Redesigning a nanobody against an eL8/eL30/eS12/Gadd45 domain protein

The target is a protein from a Gemmatimonadota bacterium that contains a ribosomal protein eL8/eL30/eS12/Gadd45 domain. Its binding site combines a loop running from histidine to proline, charged side chains on strands, and a helical surface with both hydrophobic and charged residues. The binder is a nanobody of 114 residues. Nothing described here has been measured: every structure and every effect on binding is a prediction.

Target sequence: MSPRNRRADALRILGLARRAGALLLGTGAVRTGLRDGKVELVLLAEDAAPAQADKIERLLRHGEVPVRHFGRRAELGAAVGGPPYTAVGVTQDGFAVRLLRELDESAGPHAGEPRALEDDQTYAG

Starting nanobody: QVQLVESGGGLVQAEGSLRLSCLVSGDISGIVLMGWYRQAPGKQREFVARIDASGSTAYADSVRGRFTISKDNSKKTLYLQMGSLQPEDTAVYYCRLLYDGAYWGQGTQVTVSS

Predicted complex (target, then binder):
């Protein structure tokens, strides 16, 4: 793990996004937001029940909105000052960018190298 | 300042192929997501394909198996290779990226004749 705690940083960004009104909380709100085209990123709890995760993943089958498995339900709830959540939707591109950087940097395929290869960076939505 | 310039559109016969390019000007380090969208006349803009920083790709069901998204960081270019084109692929194609927010290109017309 890097000297920075990227898990804690991502949870802190979620707290900031909540205060900015940039989150949809829970599977119902996230599903509605996905249908309305308002969601830029979905976080699914690592301990989500498979049936609950399926409800969200069916709306994501066309691949437009990125999804990341991150955080236990209790962690997501604590970060946003609410109950445990199976899903959190991010509705603003700025917060989505910040979260993706934290989550993808910590899970990079080049673990152990001094830095990611500049010429092999991959960009996707 | 990030700018996107699409090219490679045009008129092509059904079952033909076409390669779209999106040249990214500015600093491309830190781009987290890139993708292609399209909009046919009278329809809503729809997702086509995306590629993230790790190289993971995703495609709309309507283009899966026929289209391939890729990027070349040394050329600062996002590509969409389109094969087995059909008239229903006719649309303006837009490049999109996420860097410090979302950026869109101006679009390039693709017309597939029967």
């Amino acid at each position: 793990m890097s000297p920075r705690n990227r898990r804690a940083d991502a949870l802190r960004i979620l707290g900031l996004a909540r205060r900015a009104g940039a989150l949809l909380l829970g599977t119902g709100a996230v599903r509605t937001g996905l249908r309305d085209g308002k969601v830029e990123l979905v976080l699914l709890a690592e301990d989500a029940a498979p049936a609950q995760a399926d409800k969200i993943e069916r709306l994501l089958r066309h691949g437009e909105v990125p999804v990341r498995h991150f955080g236990r339900r209790a962690e997501l709830g604590a970060a946003v000052g609410g109950p445990p959540y199976t899903a959190v939707g991010v509705t603003q591109d700025g917060f989505a960018v910040r979260l993706l950087r934290e989550l993808d940097e910590s899970a990079g395929p080049h673990a152990g190298e001094p830095r990611a290869l500049e010429d092999d960076q991959t960009y996707a939505g | 300042q990030v700018q996107l310039v699409e090219s490679g559109g045009g008129l092509v016969q059904a079952e033909g192929s076409l390669r779209l390019s999106c040249l990214v000007s500015g600093d491309i380090s830190g781009i987290v997501l890139m993708g292609w969208y399209r909009q046919a006349p009278g329809k809503q803009r729809e997702f086509v394909a995306r590629i993230d920083a790790s190289g993971s790709t995703a495609y709309a069901d309507s283009v899966r198996g026929r289209f391939t998204i890729s990027k070349d960081n040394s050329k600062k270019t996002l590509y969409l290779q389109m094969g087995s084109l059909q008239p229903e692929d006719t649309a303006v194609y837009y490049c999109r990226l996420l860097y410090d927010g979302a950026y869109w290109g101006q679009g390039t017309q693709v017309t597939v004749s029967s």

Residues are numbered sequentially along each chain, without an antibody numbering scheme. On the target, the loop spans H62 to P66, the strands contribute E40 and R68, and the helical surface includes D93, V97, L100, R101 and D104. All mutations are in the nanobody. Each mutant is built from and compared with the parent, the best design up to that point.

The first mutant is L98F. L98, in CDR3, only grazes target D93 and V97. Predicted affinity decreases sharply, and no reliable pose is found. A residue with little contact can still have little room, and a rigid aromatic ring may not fit where the branched leucine does.

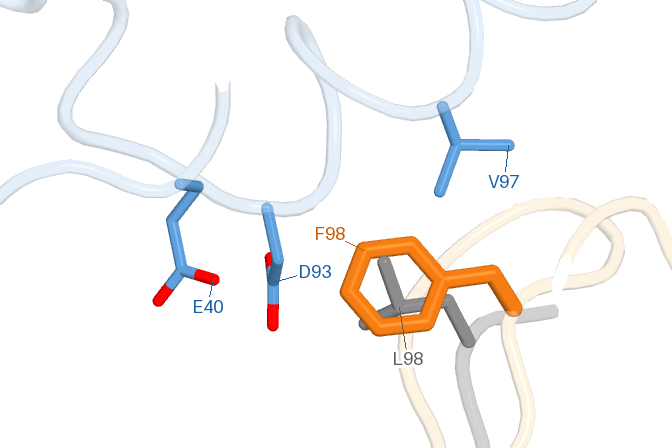
L98F beside target E40, D93 and V97, with the old side chain in gray, the new one in orange and target residues in blue. Only one of the repeated predictions is pictured each time, with dashes for its possible hydrogen bonds; the text follows the consensus of the predictions, so the two can differ.

I31F/V32L/R50L alters two loops. In CDR1, I31 rests on target Y123, and V32 on target V97, L100 and R101. In CDR2, R50 hydrogen-bonds to the backbone of target G63 and lies against G63 and P66. The mutant is predicted to bind far worse, and its placement is uncertain. Leucine's side chain cannot make the hydrogen bond, and the larger CDR1 residues may crowd their partners, but these effects cannot be separated.

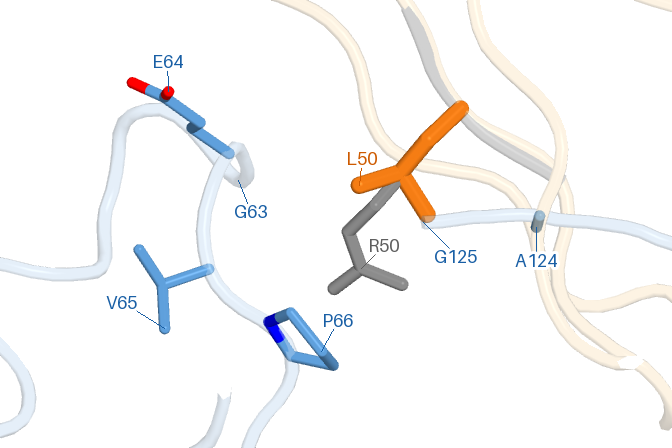
R50L with target G63, E64, V65 and P66.

S56V replaces a CDR2 serine that brushes target T122 and A124. Predicted affinity is essentially unchanged, and the parent is kept. The pose shifts and the valine makes no consistent contact, which suggests that this position contributes little.

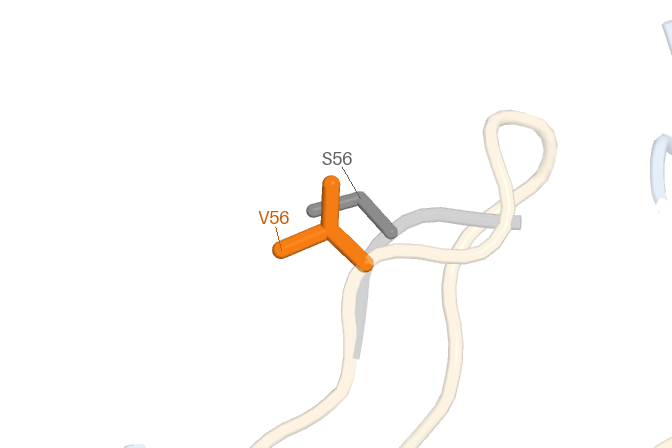
A close-up of S56V, with no target residue near enough to be drawn.

D52S changes a CDR2 aspartate that forms a salt bridge with target R68, touches A124 and lies near the like charge of D104. The mutation is predicted to impair binding severely, leaving no dependable pose. Serine should relieve any repulsion from D104, so the attraction to R68 appears to matter more.

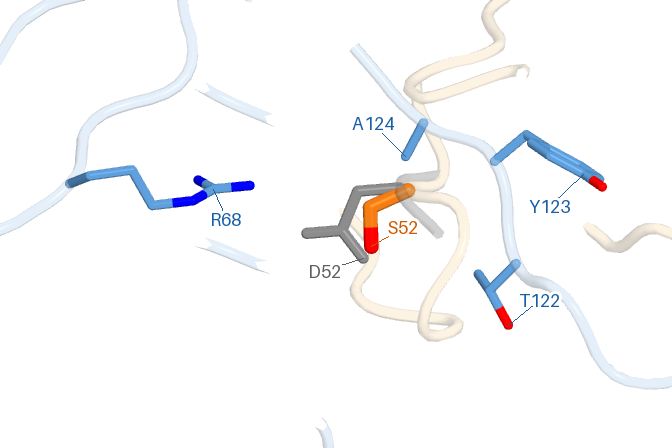
D52S with target R68, T122, Y123 and A124.

I28V/D52E/Y99W lengthens that same acidic side chain. It also changes I28, which has no consistent target contact, and Y99, whose backbone hydrogen-bonds to target R101. Predicted affinity increases, and this mutant becomes the parent. In a shifted pose, E52 keeps the salt bridge with R68 and remains near D104, though the A124 contact is gone. W99 keeps the backbone bond, and nanobody R50 gains contact with target E64. Glutamate may hold the charge pair at a more comfortable distance, but the gain belongs to the three mutations together.

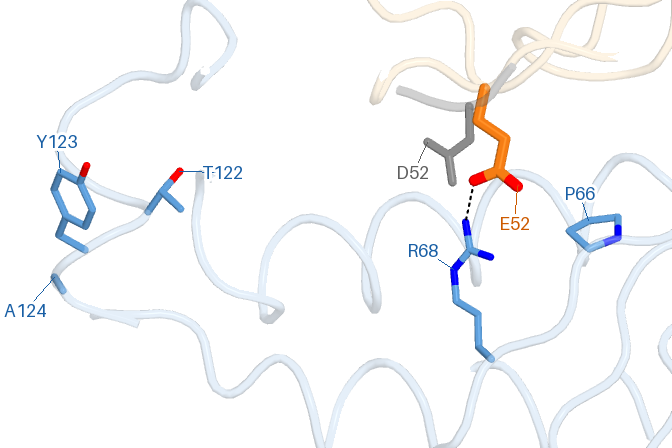
D52E with target P66, R68, T122, Y123 and A124.

G101R places arginine at a CDR3 glycine that makes slight contact with target D93 and V97. The mutant is superior by the score and is carried forward. The pose shifts, yet the arginine only skims the same two residues, so the contacts do not explain the gain. A positive charge near D93 might help, as might a less flexible loop.

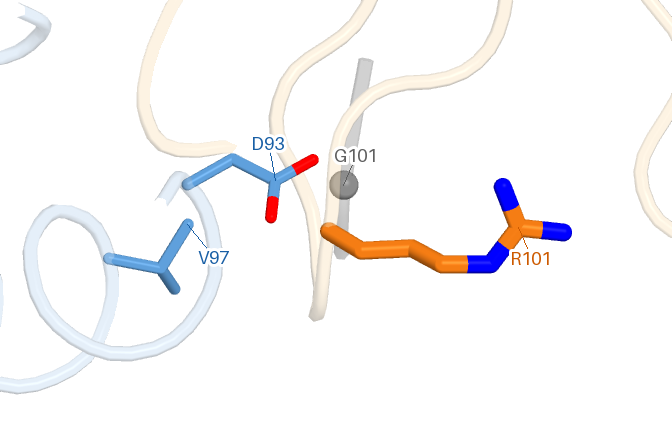
G101R with target D93 and V97.

In L33Q/A53L/S54L, CDR1 residue L33 starts out against target P66, while A53 and S54 in CDR2 have no regular partners. Predicted affinity decreases greatly. Q33 retains only a faint contact with P66, and nanobody R50 loses its contact with target E64. Both new leucines graze target D104, and L54 also grazes A111. The likely problem is mismatched chemistry, with a polar amide facing a proline ring and hydrophobic groups facing a carboxylate.

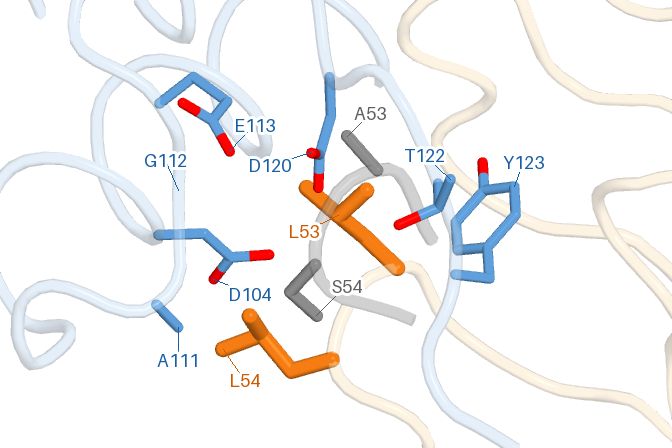
A53L and S54L with target D104, A111 and neighboring residues.

E52Y substitutes an aromatic ring for the glutamate that pairs with target R68 near D104. This mutant is much inferior by the score and cannot be placed with confidence. A small neutral residue and a large one have now both fared badly here, which points to the negative charge as the important feature.

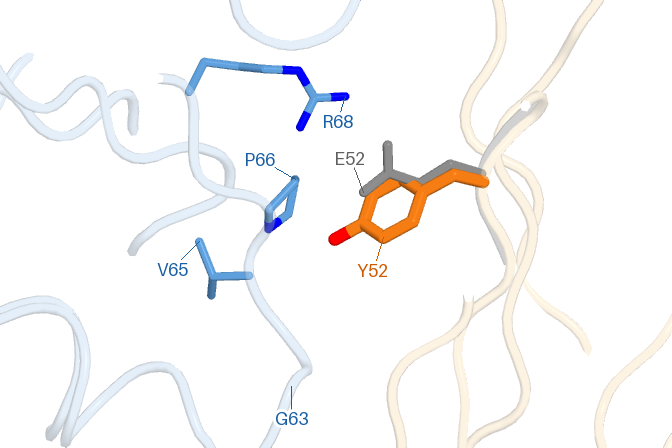
E52Y with target G63, V65, P66 and R68.

L33M/A58H/L98M changes one residue in each CDR. In the parent, L33 lies against target P66, A58 against G63, and L98 against V97. The combination is predicted to improve binding and becomes the new parent. Each replacement keeps its partner as the pose shifts. Framework Y37 loses its hydrogen bond and packing with target E64, and nanobody R50 no longer packs there, although it hydrogen-bonds to the E64 backbone. Methionine is hydrophobic but flexible, so it may adapt to P66 and V97, and could fit at position 98 where phenylalanine apparently does not. The individual contributions remain unknown.

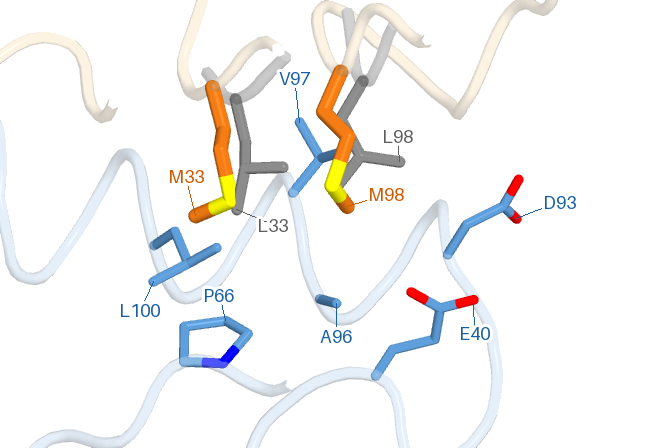
L33M and L98M with target P66, D93, A96, V97 and L100.

R96I replaces the CDR3 arginine that forms a salt bridge with target E40. The nanobody is predicted to bind much worse. It adopts a different pose, in which I96 just reaches target E57. Since this is a single mutation, it suggests that the charge pair with E40 helps set the orientation of the whole binder.

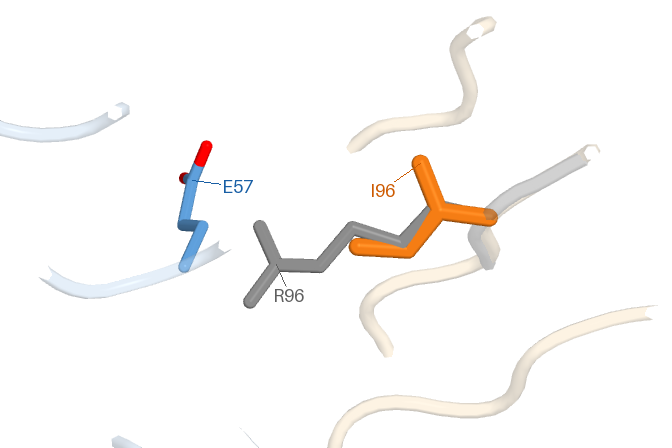
R96I with target E57.

V32N/R50K/A102Y again involves all three CDRs. V32 rests on target L100 and R101. R50 hydrogen-bonds to the backbone of target G63 and E64 and lies against P66. A102 touches target D93 and bonds to it through its own backbone. Predicted affinity decreases steeply, and no convincing pose emerges. Asparagine is a poor partner for leucine, lysine offers fewer hydrogen-bonding geometries than arginine, and tyrosine may be too large beside D93. Any of these could contribute.

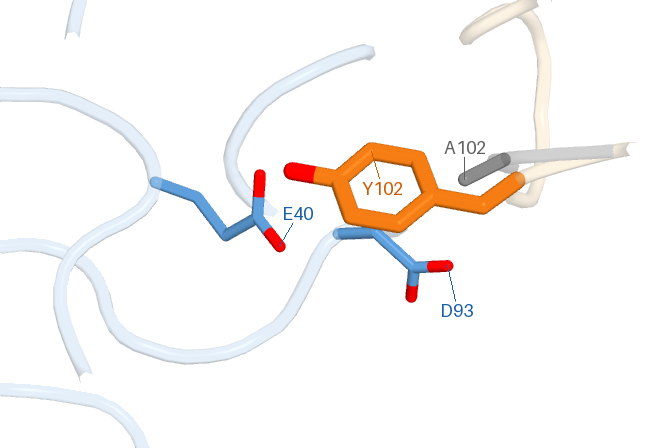
A102Y with target E40 and D93.

R50S/Y59D/A102S changes the same loop-binding arginine and the alanine beside target D93, along with Y59, which lightly touches target H62. By the score, the mutant is far inferior. In the shifted pose, S50 makes only a glancing contact with G63, and D59 still just reaches H62. S102 hydrogen-bonds to D93, nanobody R96 gains a salt bridge with D93, and nanobody D61 meets H62. These additions apparently cannot offset the losses, most visibly the bonds to the target loop.

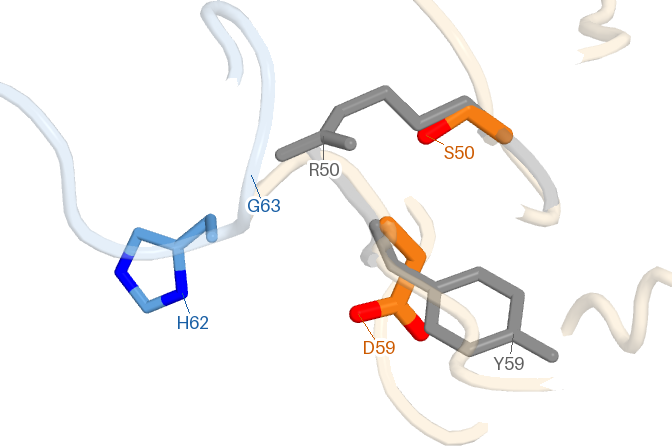
R50S and Y59D with target H62 and G63.

R50K/D100F/R101K pairs a change at the loop-binding arginine with two in CDR3. Nanobody D100 grazes target G94, V97 and R101, while nanobody R101 grazes target D93 and V97. These mutations are predicted to impair binding greatly. K50 keeps the backbone bonds to G63 and E64 but no longer packs against P66. The pose shifts, moving framework F47 from target G63 to H62. F100 meets target E113, and K101 has only light contacts. Preserving the loop hydrogen bonds is evidently not enough. The lost P66 contact may matter, as may the removal of a negative charge near target R101.

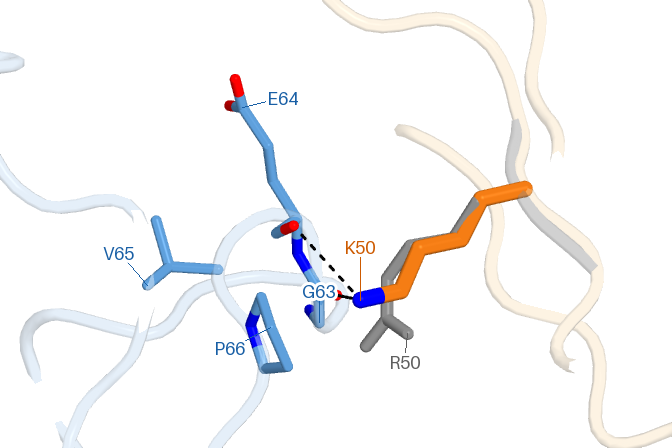
R50K with target G63, E64, V65 and P66.

M33G/E52D/R101G removes the side chain lying on target P66 and restores two starting residues. The glutamate being replaced pairs with target R68, and the arginine sits lightly against target D93 and V97. A large decrease in predicted affinity follows, with no trustworthy pose. D52 and G101 are both compatible with the starting complex, which casts suspicion on the bare position 33, though undoing earlier gains probably adds to the loss.

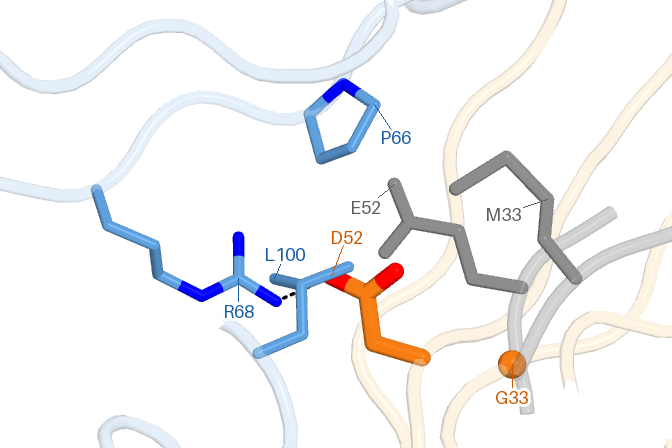
M33G and E52D with target P66, R68 and L100.

G30S/R50I/A102Y changes G30, whose backbone hydrogen-bonds to target R101, together with R50 at the target loop and A102 at target D93. The mutant is predicted to bind far worse and has no well-defined pose. The isoleucine side chain cannot bond to the loop. Adding a side chain at position 30 or enlarging the one at 102 could also disturb the backbone bonds there.

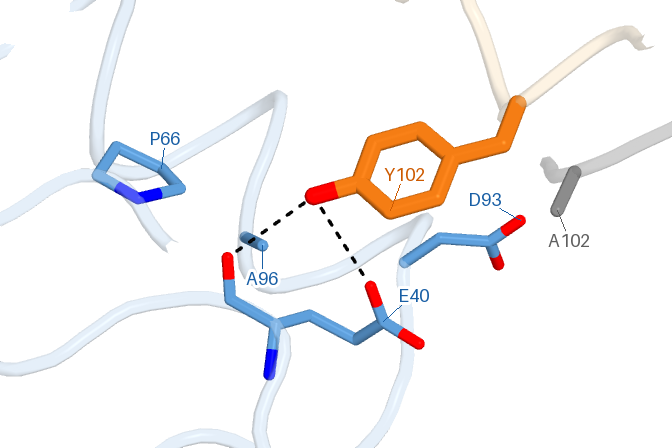
A102Y with target E40, P66, D93 and A96.

R50Y/Y59L/A102N replaces the arginine bonded to target G63 and E64, the tyrosine skimming H62, and the alanine against D93. Predicted affinity decreases markedly, and the complex cannot be modelled reliably. Tyrosine can donate a hydrogen bond, but its rigid ring probably cannot reproduce the reach of arginine. The other two mutations may share the responsibility.

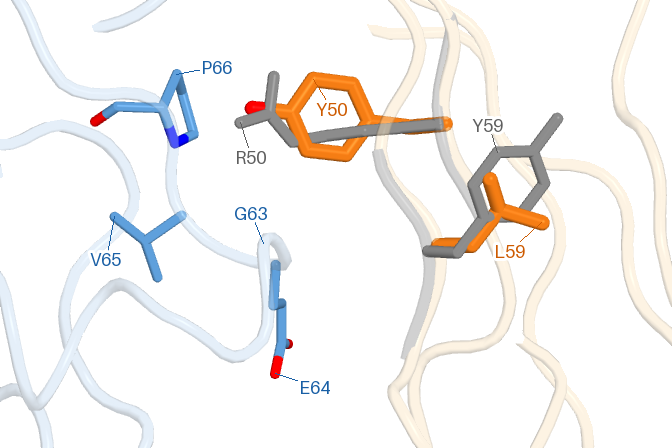
R50Y and Y59L with target G63, E64, V65 and P66.

R50Y/R101Y/A102T puts the same tyrosine at the loop-binding position and changes two CDR3 residues near target D93, the lightly touching R101 and the backbone-bonded A102. The result is greatly inferior by the score, again without a credible pose. Losing two positive charges near acidic target residues is one possible cause. Every mutant lacking R50 fares badly, but all carry other mutations, and A102 is never changed without R50.

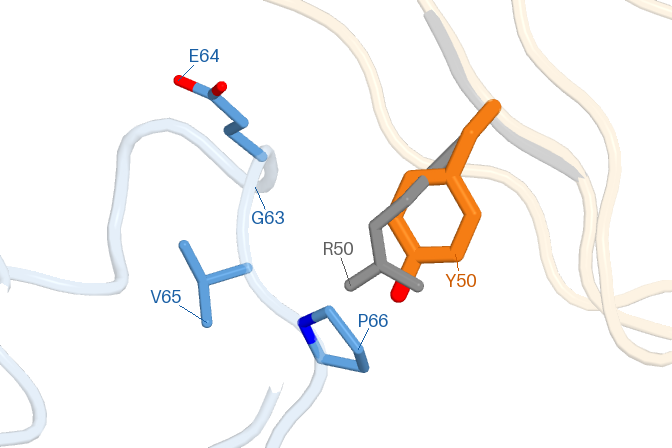
R50Y with target G63, E64, V65 and P66.

The best design is therefore the parent produced by L33M/A58H/L98M. It carries I28V/L33M/D52E/A58H/L98M/Y99W/G101R, has a confidently modelled interface, and is predicted to bind far better than the starting nanobody.

Final nanobody: QVQLVESGGGLVQAEGSLRLSCLVSGDVSGIVMMGWYRQAPGKQREFVARIEASGSTHYADSVRGRFTISKDNSKKTLYLQMGSLQPEDTAVYYCRLMWDRAYWGQGTQVTVSS

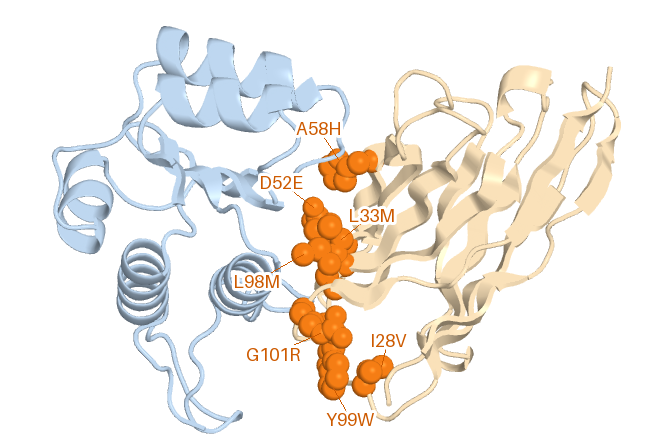
The final complex, with the target in pale blue, the nanobody in pale orange and side chains that differ from the start as orange spheres.

The predictions favor a binder that complements both charged strand residues of this target. Nanobody position 52 needs an acid for target R68, and position 96 favors arginine for target E40. Single mutations support both preferences. Arginine is also favored at nanobody position 101, although it makes little direct contact.

Along the target loop, the favored arrangement has R50 bonding to the backbone of G63 and E64, with F47 and H58 packed nearby and a hydrophobic residue such as methionine at position 33 against P66. On the helical surface, nanobody V32 covers target L100 and R101, and the flexible M98 meets V97. The backbones of nanobody G30 and W99 bond to target R101, and that of A102 to target D93. Evidence for these preferences comes mostly from combined mutations and modelled contacts, so it is less certain.

The predictions argue most clearly against removing either salt bridge or placing phenylalanine at position 98. More tentatively, they disfavor replacing R50, even with lysine, enlarging A102, putting glutamine or glycine at position 33, and bringing hydrophobic side chains up to target D104.